# Substitutions in a minibinder against a tetratricopeptide repeat protein

The target is a tetratricopeptide repeat protein from Actinomycetes.

Target sequence: MVLITFRGGGRGGEHGSNNPSKSIEHMCDTRRMADDRMADIFAAVRLGGGNPAAARQALEKLWDEIGEGGDPLHRCVIAHHLADLQGAAADALLWDRRALAAVFGPGIPLDEGLRSFLPSLYLNLADSHRRVGDFDTARMQLTIARGHLDVLAADAYGALIRSELERVESALARGSTEPLSS

Starting binder sequence: FMEFATRLFNLIKKYFGGLDPFLDELLEKAEEELKKPDTPEVRKEIRKLLHKAFVPVFFAPRGFWRKKQ

The two are predicted to dock like this:
Amino acid sequence: MVLITFRGGGRGGEHGSNNPSKSIEHMCDTRRMADDRMADIFAAVRLGGGNPAAARQALEKLWDEIGEGGDPLHRCVIAHHLADLQGAAADALLWDRRALAAVFGPGIPLDEGLRSFLPSLYLNLADSHRRVGDFDTARMQLTIARGHLDVLAADAYGALIRSELERVESALARGSTEPLSS
Amino acid sequence: FMEFATRLFNLIKKYFGGLDPFLDELLEKAEEELKKPDTPEVRKEIRKLLHKAFVPVFFAPRGFWRKKQ
Repeated sequence: MVLITFRGGGRGGEHGSNNPSKSIEHMCDTRRMADDRMADIFAAVRLGGGNPAAARQALEKLWDEIGEGGDPLHRCVIAHHLADLQGAAADALLWDRRALAAVFGPGIPLDEGLRSFLPSLYLNLADSHRRVGDFDTARMQLTIARGHLDVLAADAYGALIRSELERVESALARGSTEPLSS
Repeated sequence: FMEFATRLFNLIKKYFGGLDPFLDELLEKAEEELKKPDTPEVRKEIRKLLHKAFVPVFFAPRGFWRKKQ
């Protein structure tokens, strides 16, 4: 599946409108939506630690309420976490695709702030493809994730992402479709 | 801007504070910056800290935050 790669190359020269952290600044500038929606998103994501069924229900409600025209950052975060709350690999894959699609939607400029999400988004997509047994696609997505590692700082988060890339790569080398152990 | 940034850092602290030392250090730095006068330089630093905190909060590896509970 190469849908993401067509969008990942940018919109044929649309990169000139990018500014660092613009997606997060935009969220700050649209304060009414950010106040209400971000609080609801934080609560639902945190609820997943103790009550995954309730968290899934809350995030699905938010996804439906925000709709296709909703803020790309909100949609991406919601879908990304919904993927984490699925039992079936096919359902996780669906939500991982949706999370990445939210960042690359038509008319949505890719900026440096949204680019910092790409390693995690492609990593999870690769792992979901691995879990459904599509190893060729999983390797392609992992390669794309590696191609975006330059947006990460040399800090604890960057180290976590690099470590998780190695775990997924190792599972691929073993031909494993089993969920990665925590 | 400053009001919204404060509210967002407060949400991060409320739901994720105390779970990870890297994040807690970022939150401490943000609290220090938010006490400073509102200048373009302070705003730039707060944007940087907000971005650094937001990404791990929502885009850590799958299951990372659930294990911290």

Every structure and outcome here is a computed prediction, and nothing has been measured.

Design 1. When L50Q/F54D is introduced into the starting binder, our first reference, predicted binding holds about steady. In binder helix 3, Phe54 lies against target Met38, Leu73 and Phe117, whereas the charged Asp54 only grazes target Met33 and Phe117. Binder Leu50 has no stable contact, and Gln50 just reaches target His26, Thr30 and Met33. The binder also shifts, trading several contacts for new ones along its first helix, which may offset the lost hydrophobic packing. Neither substitution is kept.

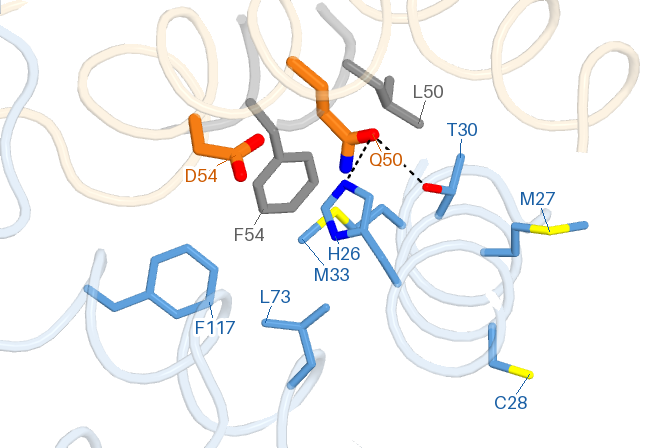
F54D and L50Q, with old side chains in gray, new ones in orange, and target residues including Thr30, Met33, Leu73 and Phe117 in blue. Throughout, dashed lines are the polar contacts of just the one model drawn; only those that persist from model to model count as bonds in the text.

Design 2. F9L is worth a look, because it greatly improves predicted binding. Neither side chain at this helix 1 position has a lasting contact with the target. Elsewhere, binder Phe1 and Phe4 gain packing against target Thr30, and binder Leu8 against target Met33, while binder Arg7 loses its salt bridge to target Asp35. The effect seems indirect: the smaller leucine may let the helix settle more favorably. This design becomes the reference.

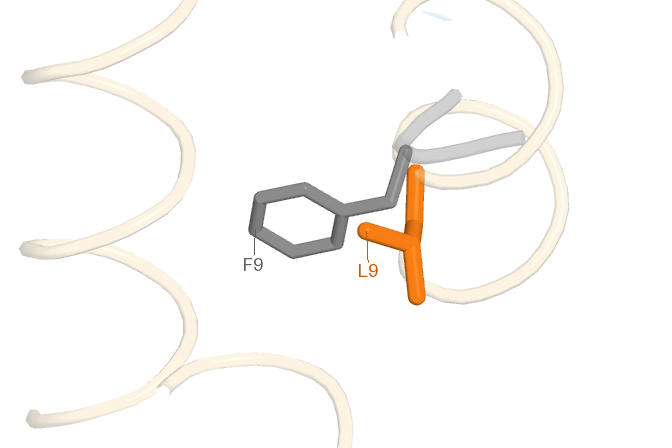
F9L, with no target residue close enough to be drawn.

Design 3. The prediction for Y15S/R47T places it below the reference. Tyr15, in binder helix 1, covers target Phe42, Ala43 and Arg46 and makes a backbone hydrogen bond with that arginine. Serine retains only the packing against the arginine. In binder helix 3, position 47 merely brushes the target before and after. Losing the broad aromatic ring is the likelier cause, though the two substitutions are not separated. Both are dropped.

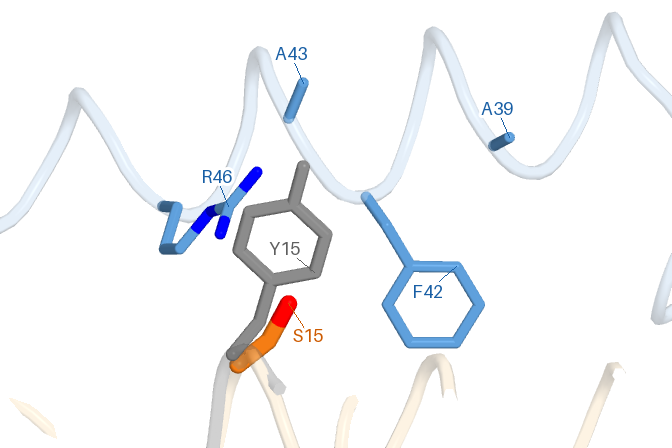
Y15S beside target Ala39, Phe42, Ala43 and Arg46.

Design 4. When L11M/L19P enters the reference, predicted binding declines sharply. Met11 in binder helix 1 meets the same target residues as leucine: Ala34, Ala39 and Phe42. In the following loop, Pro19 gives up only a faint touch on target Arg46. These contacts do not explain so large a loss. Proline may constrain the loop, or the flexible methionine may fit less well. The reference stands.

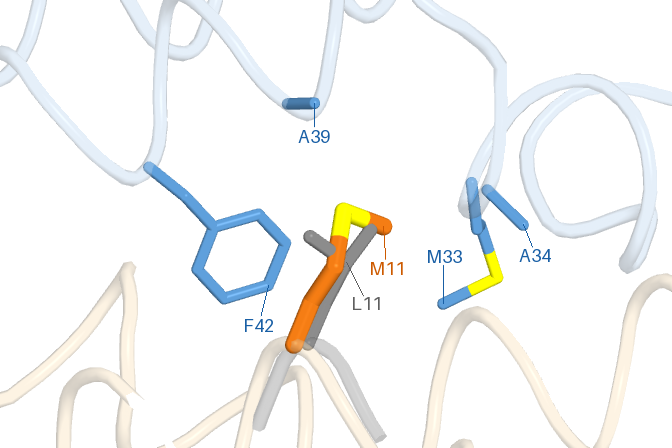
L11M beside target Met33, Ala34, Ala39 and Phe42.

Design 5. E33Q deserves a look, because it leaves modelled binding essentially unmoved. Neither glutamate nor glutamine at this position in binder helix 2 holds a contact with the target, so the charge appears to matter little. The substitution is not carried forward.

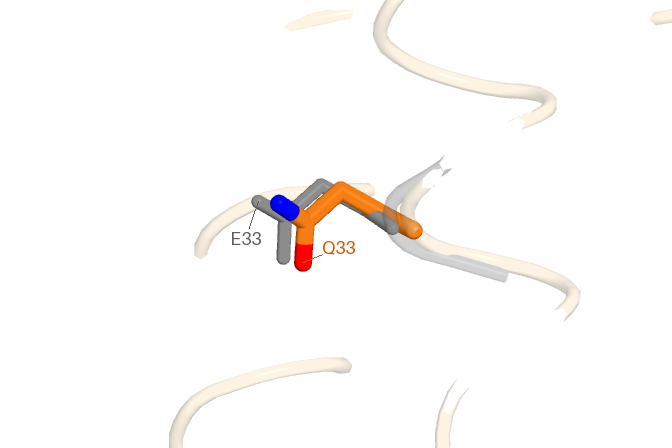
E33Q, with no target residue near enough to appear.

Design 6. Modelling puts F58Y far below the reference. Phe58, in binder helix 3, nestles among target Met38, Phe42, Val45, Val77 and His81. Tyrosine keeps the backbone hydrogen bond with target His81 but no longer packs against that residue or Val45. This largely nonpolar pocket probably accommodates the added hydroxyl poorly, since a buried hydroxyl needs both room and a partner. Phenylalanine stays.

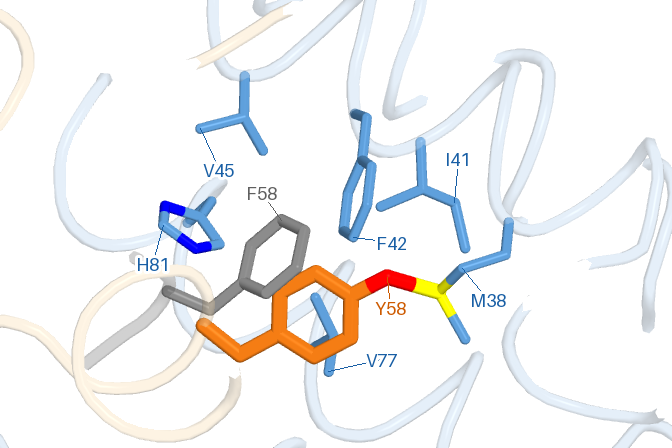
F58Y among target Met38, Ile41, Phe42, Val45, Val77 and His81.

Design 7. When R62Y is introduced, expected binding falls steeply. From a binder loop, Arg62 forms salt bridges with target Asp84 and Asp96, despite the like charge of target Arg131 nearby. Tyrosine makes neither bridge and scarcely reaches Asp84. The acidic pair seems to call for a positive charge, and the reference keeps its arginine.

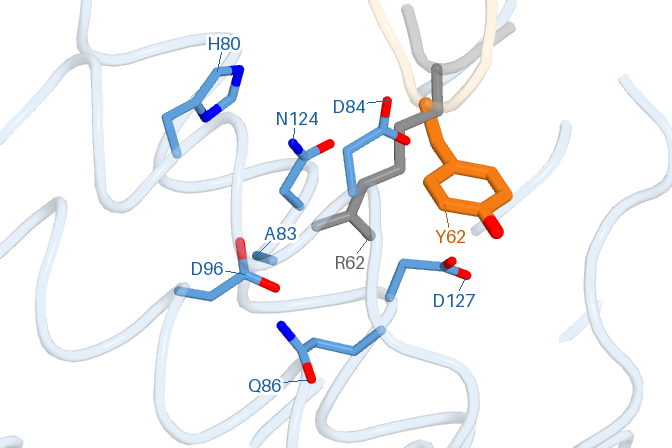
R62Y with target residues including Asp84, Asp96 and Asn124.

Design 8. F22I merits attention, because it hardly changes predicted binding. Phe22, in binder helix 2, rests on target Asp155 and Ala156, while isoleucine only skims the alanine. The ring's packing here therefore looks dispensable. The reference is unchanged.

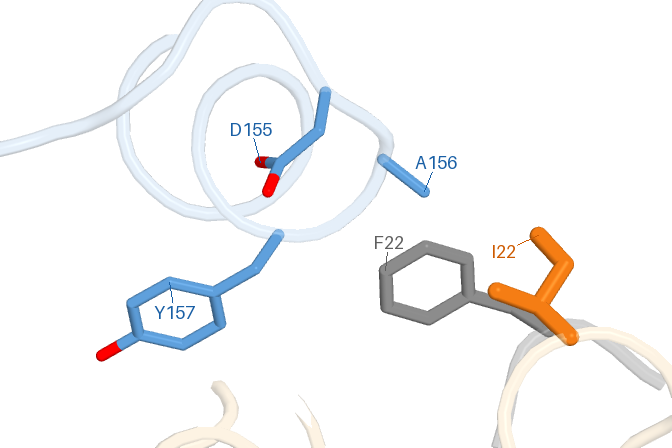
F22I near target Asp155, Ala156 and Tyr157.

Design 9. The computation places H51M/R66Y far below the reference. In binder helix 3, Met51 keeps histidine's packing on target Cys28, Gly113 and Phe117 and adds Met33, but loses the hydrogen bond to target Ser116. In binder helix 4, Arg66 only grazes target Gly49, whereas Tyr66 lies against target Gly48, His81, Asp84 and Leu85 and hydrogen bonds to His81. More contacts, then, need not mean a better design. Neither substitution can be singled out, and both are discarded.

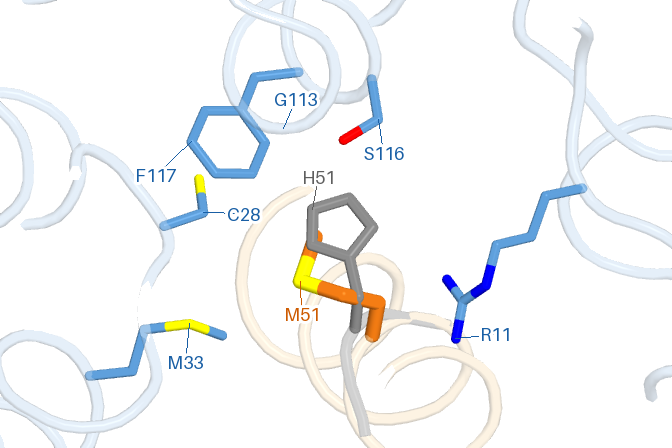
H51M with target residues including Cys28, Met33, Ser116 and Phe117.

Design 10. When F4Y/H51L is made in the reference, predicted binding stays about level. Tyr4, in binder helix 1, adds target Ala34 to the existing contacts with Thr30 and Arg31. Binder Leu51 keeps target Cys28 and Gly113 but loses Phe117 and the hydrogen bond to Ser116. Unless the tyrosine compensates, that bond is not essential, and its loss alone is unlikely to explain design 9. Neither change is kept.

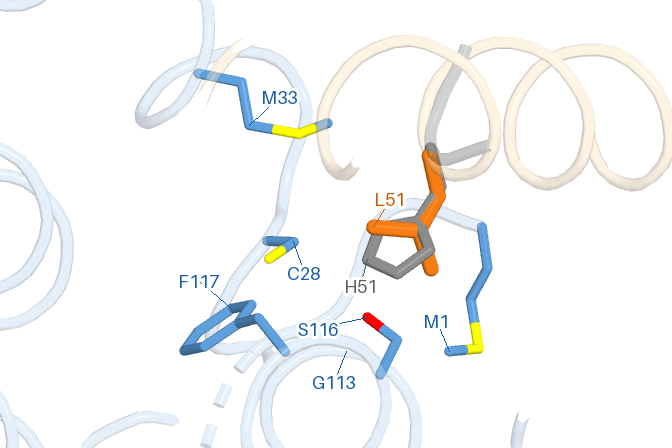
H51L with target residues including Cys28, Gly113, Ser116 and Phe117.

Design 11. I12L/F64Y is worth noting, because computed binding barely moves. Leu12, in binder helix 1, still meets target Phe42, and Tyr64, in binder helix 4, still meets target Leu160. These conservative changes preserve their partners, which plausibly explains the tolerance. The reference remains as it is.

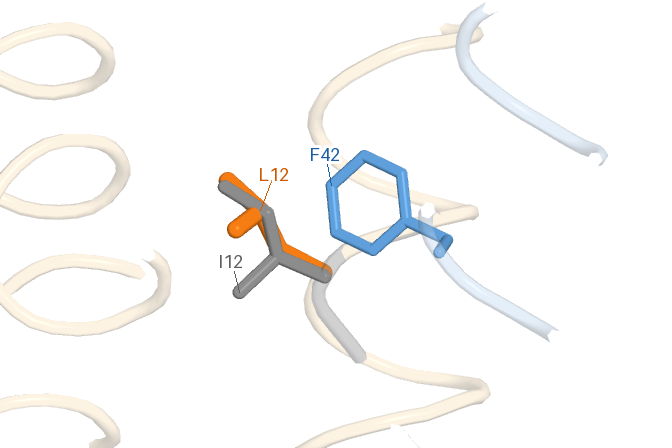
I12L beside target Phe42.

Design 12. The prediction ranks L11I below the reference. Leu11, in binder helix 1, spans target Ala34, Ala39 and Phe42, but isoleucine reaches only Phe42. The two side chains are isomers, so shape is the probable cause: branching nearer the backbone seems to fit this surface less well, and it is generally less favorable in a helix. Leucine stays.

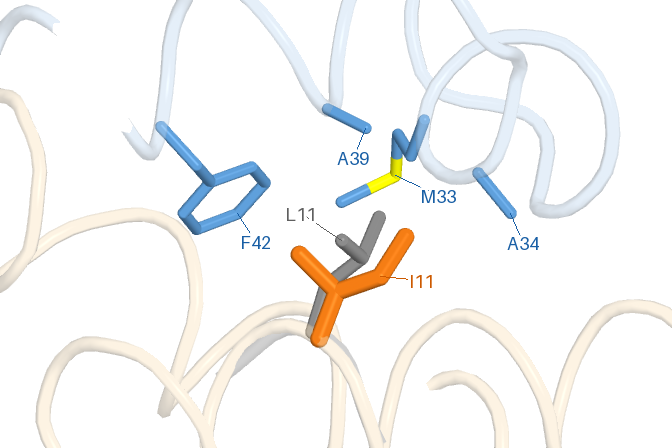
L11I beside target Met33, Ala34, Ala39 and Phe42.

Design 13. When L9F/F22Y is introduced, modelled binding declines. Tyr22, in binder helix 2, keeps the packing on target Asp155 and Ala156 and adds a hydrogen bond to the aspartate. Binder position 9 still makes no lasting contact, but L9F undoes the substitution that helps on its own in design 2. That reversal is the likely cause, leaving the tyrosine's own effect unknown. The pair is dropped.

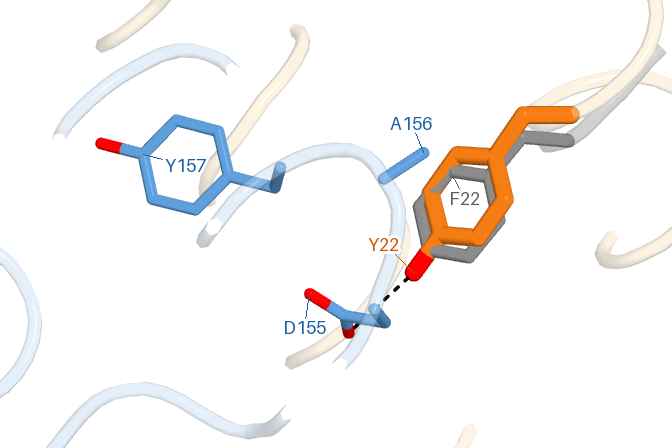
F22Y near target Asp155, Ala156 and Tyr157.

Design 14. F4D/P56A is worth a look, because it improves predicted binding. Asp4, in binder helix 1, sits against target Thr30 and Arg31, as phenylalanine does. Its negative charge may suit the arginine, although no salt bridge appears. In binder helix 3, Ala56 touches target Tyr157 more lightly than proline but may relax the helix. Elsewhere, binder Phe22, Phe54 and Phe58 gain contacts with target Tyr157, Val77 and Ile41, respectively. The credit cannot be divided, and both substitutions pass into the new reference.

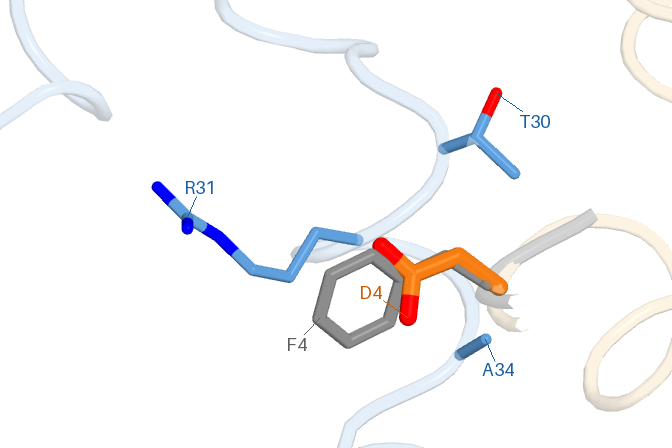
F4D beside target Thr30, Arg31 and Ala34.

Design 15. Modelling places F16I/F59H far below the reference. Phe16, in binder helix 1, packs against target Phe42 and Arg46, while isoleucine only brushes the arginine. Phe59, in binder helix 3, fills a pocket of target Cys76, Val77, His80, Phe117, Ser120 and Leu121. The smaller, more polar histidine hydrogen bonds to Ser120 but loses Cys76 and Val77, and the binder shifts. Reduced hydrophobic packing at either site could be responsible. Neither change is kept.

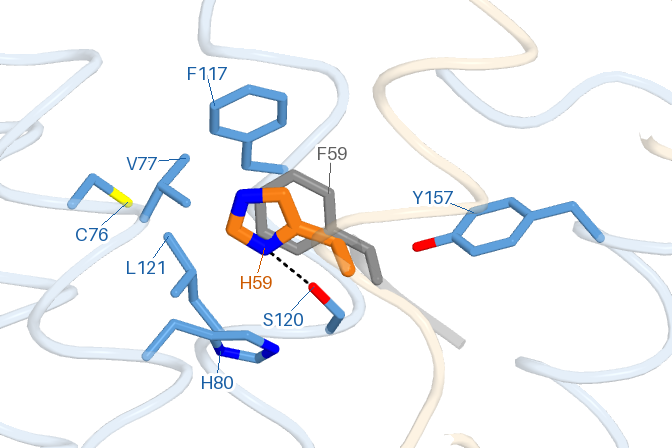
F59H among target residues including Cys76, Val77, His80, Phe117 and Ser120.

The best overall is design 14, which carries F4D/F9L/P56A. It is predicted to bind far better than the starting binder, and its interface is modelled with confidence.

Final binder sequence: FMEDATRLLNLIKKYFGGLDPFLDELLEKAEEELKKPDTPEVRKEIRKLLHKAFVAVFFAPRGFWRKKQ

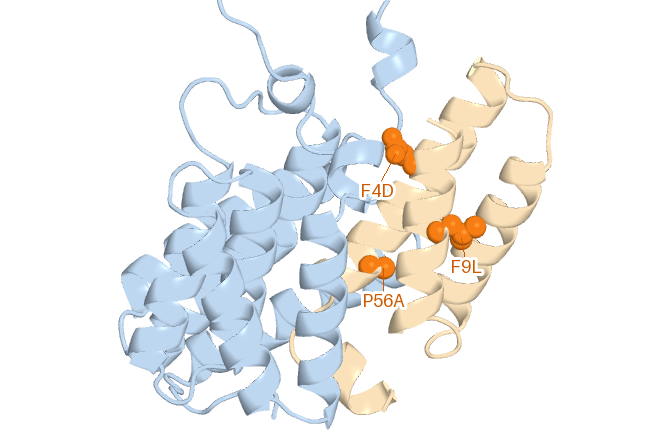
The final complex, with the target in pale blue, the binder in pale orange and the side chains changed by F4D/F9L/P56A as orange spheres.

For this target, the predictions favor two hydrophobic patches and a charged anchor. On binder helix 1, Leu8, Leu11, Ile12, Tyr15 and Phe16 gather around target Phe42. Leucine is preferred at 11, and paired substitutions suggest keeping aromatic rings at 15 and 16. On binder helix 3, the pockets around target Val77 favor phenylalanine at 58 and probably at 59. Binder position 62 favors arginine, facing target Asp84 and Asp96.

Around that core, the predictions favor a binder with leucine at 9, although it lacks a steady target contact, and with Asp4 and Ala56 together. Binder positions 12, 22, 33 and 64 show some latitude. The changes to avoid are a hydroxyl on the ring at 58, isoleucine at 11, loss of the positive charge at 62 and, less certainly, smaller side chains at 15, 16 and 59.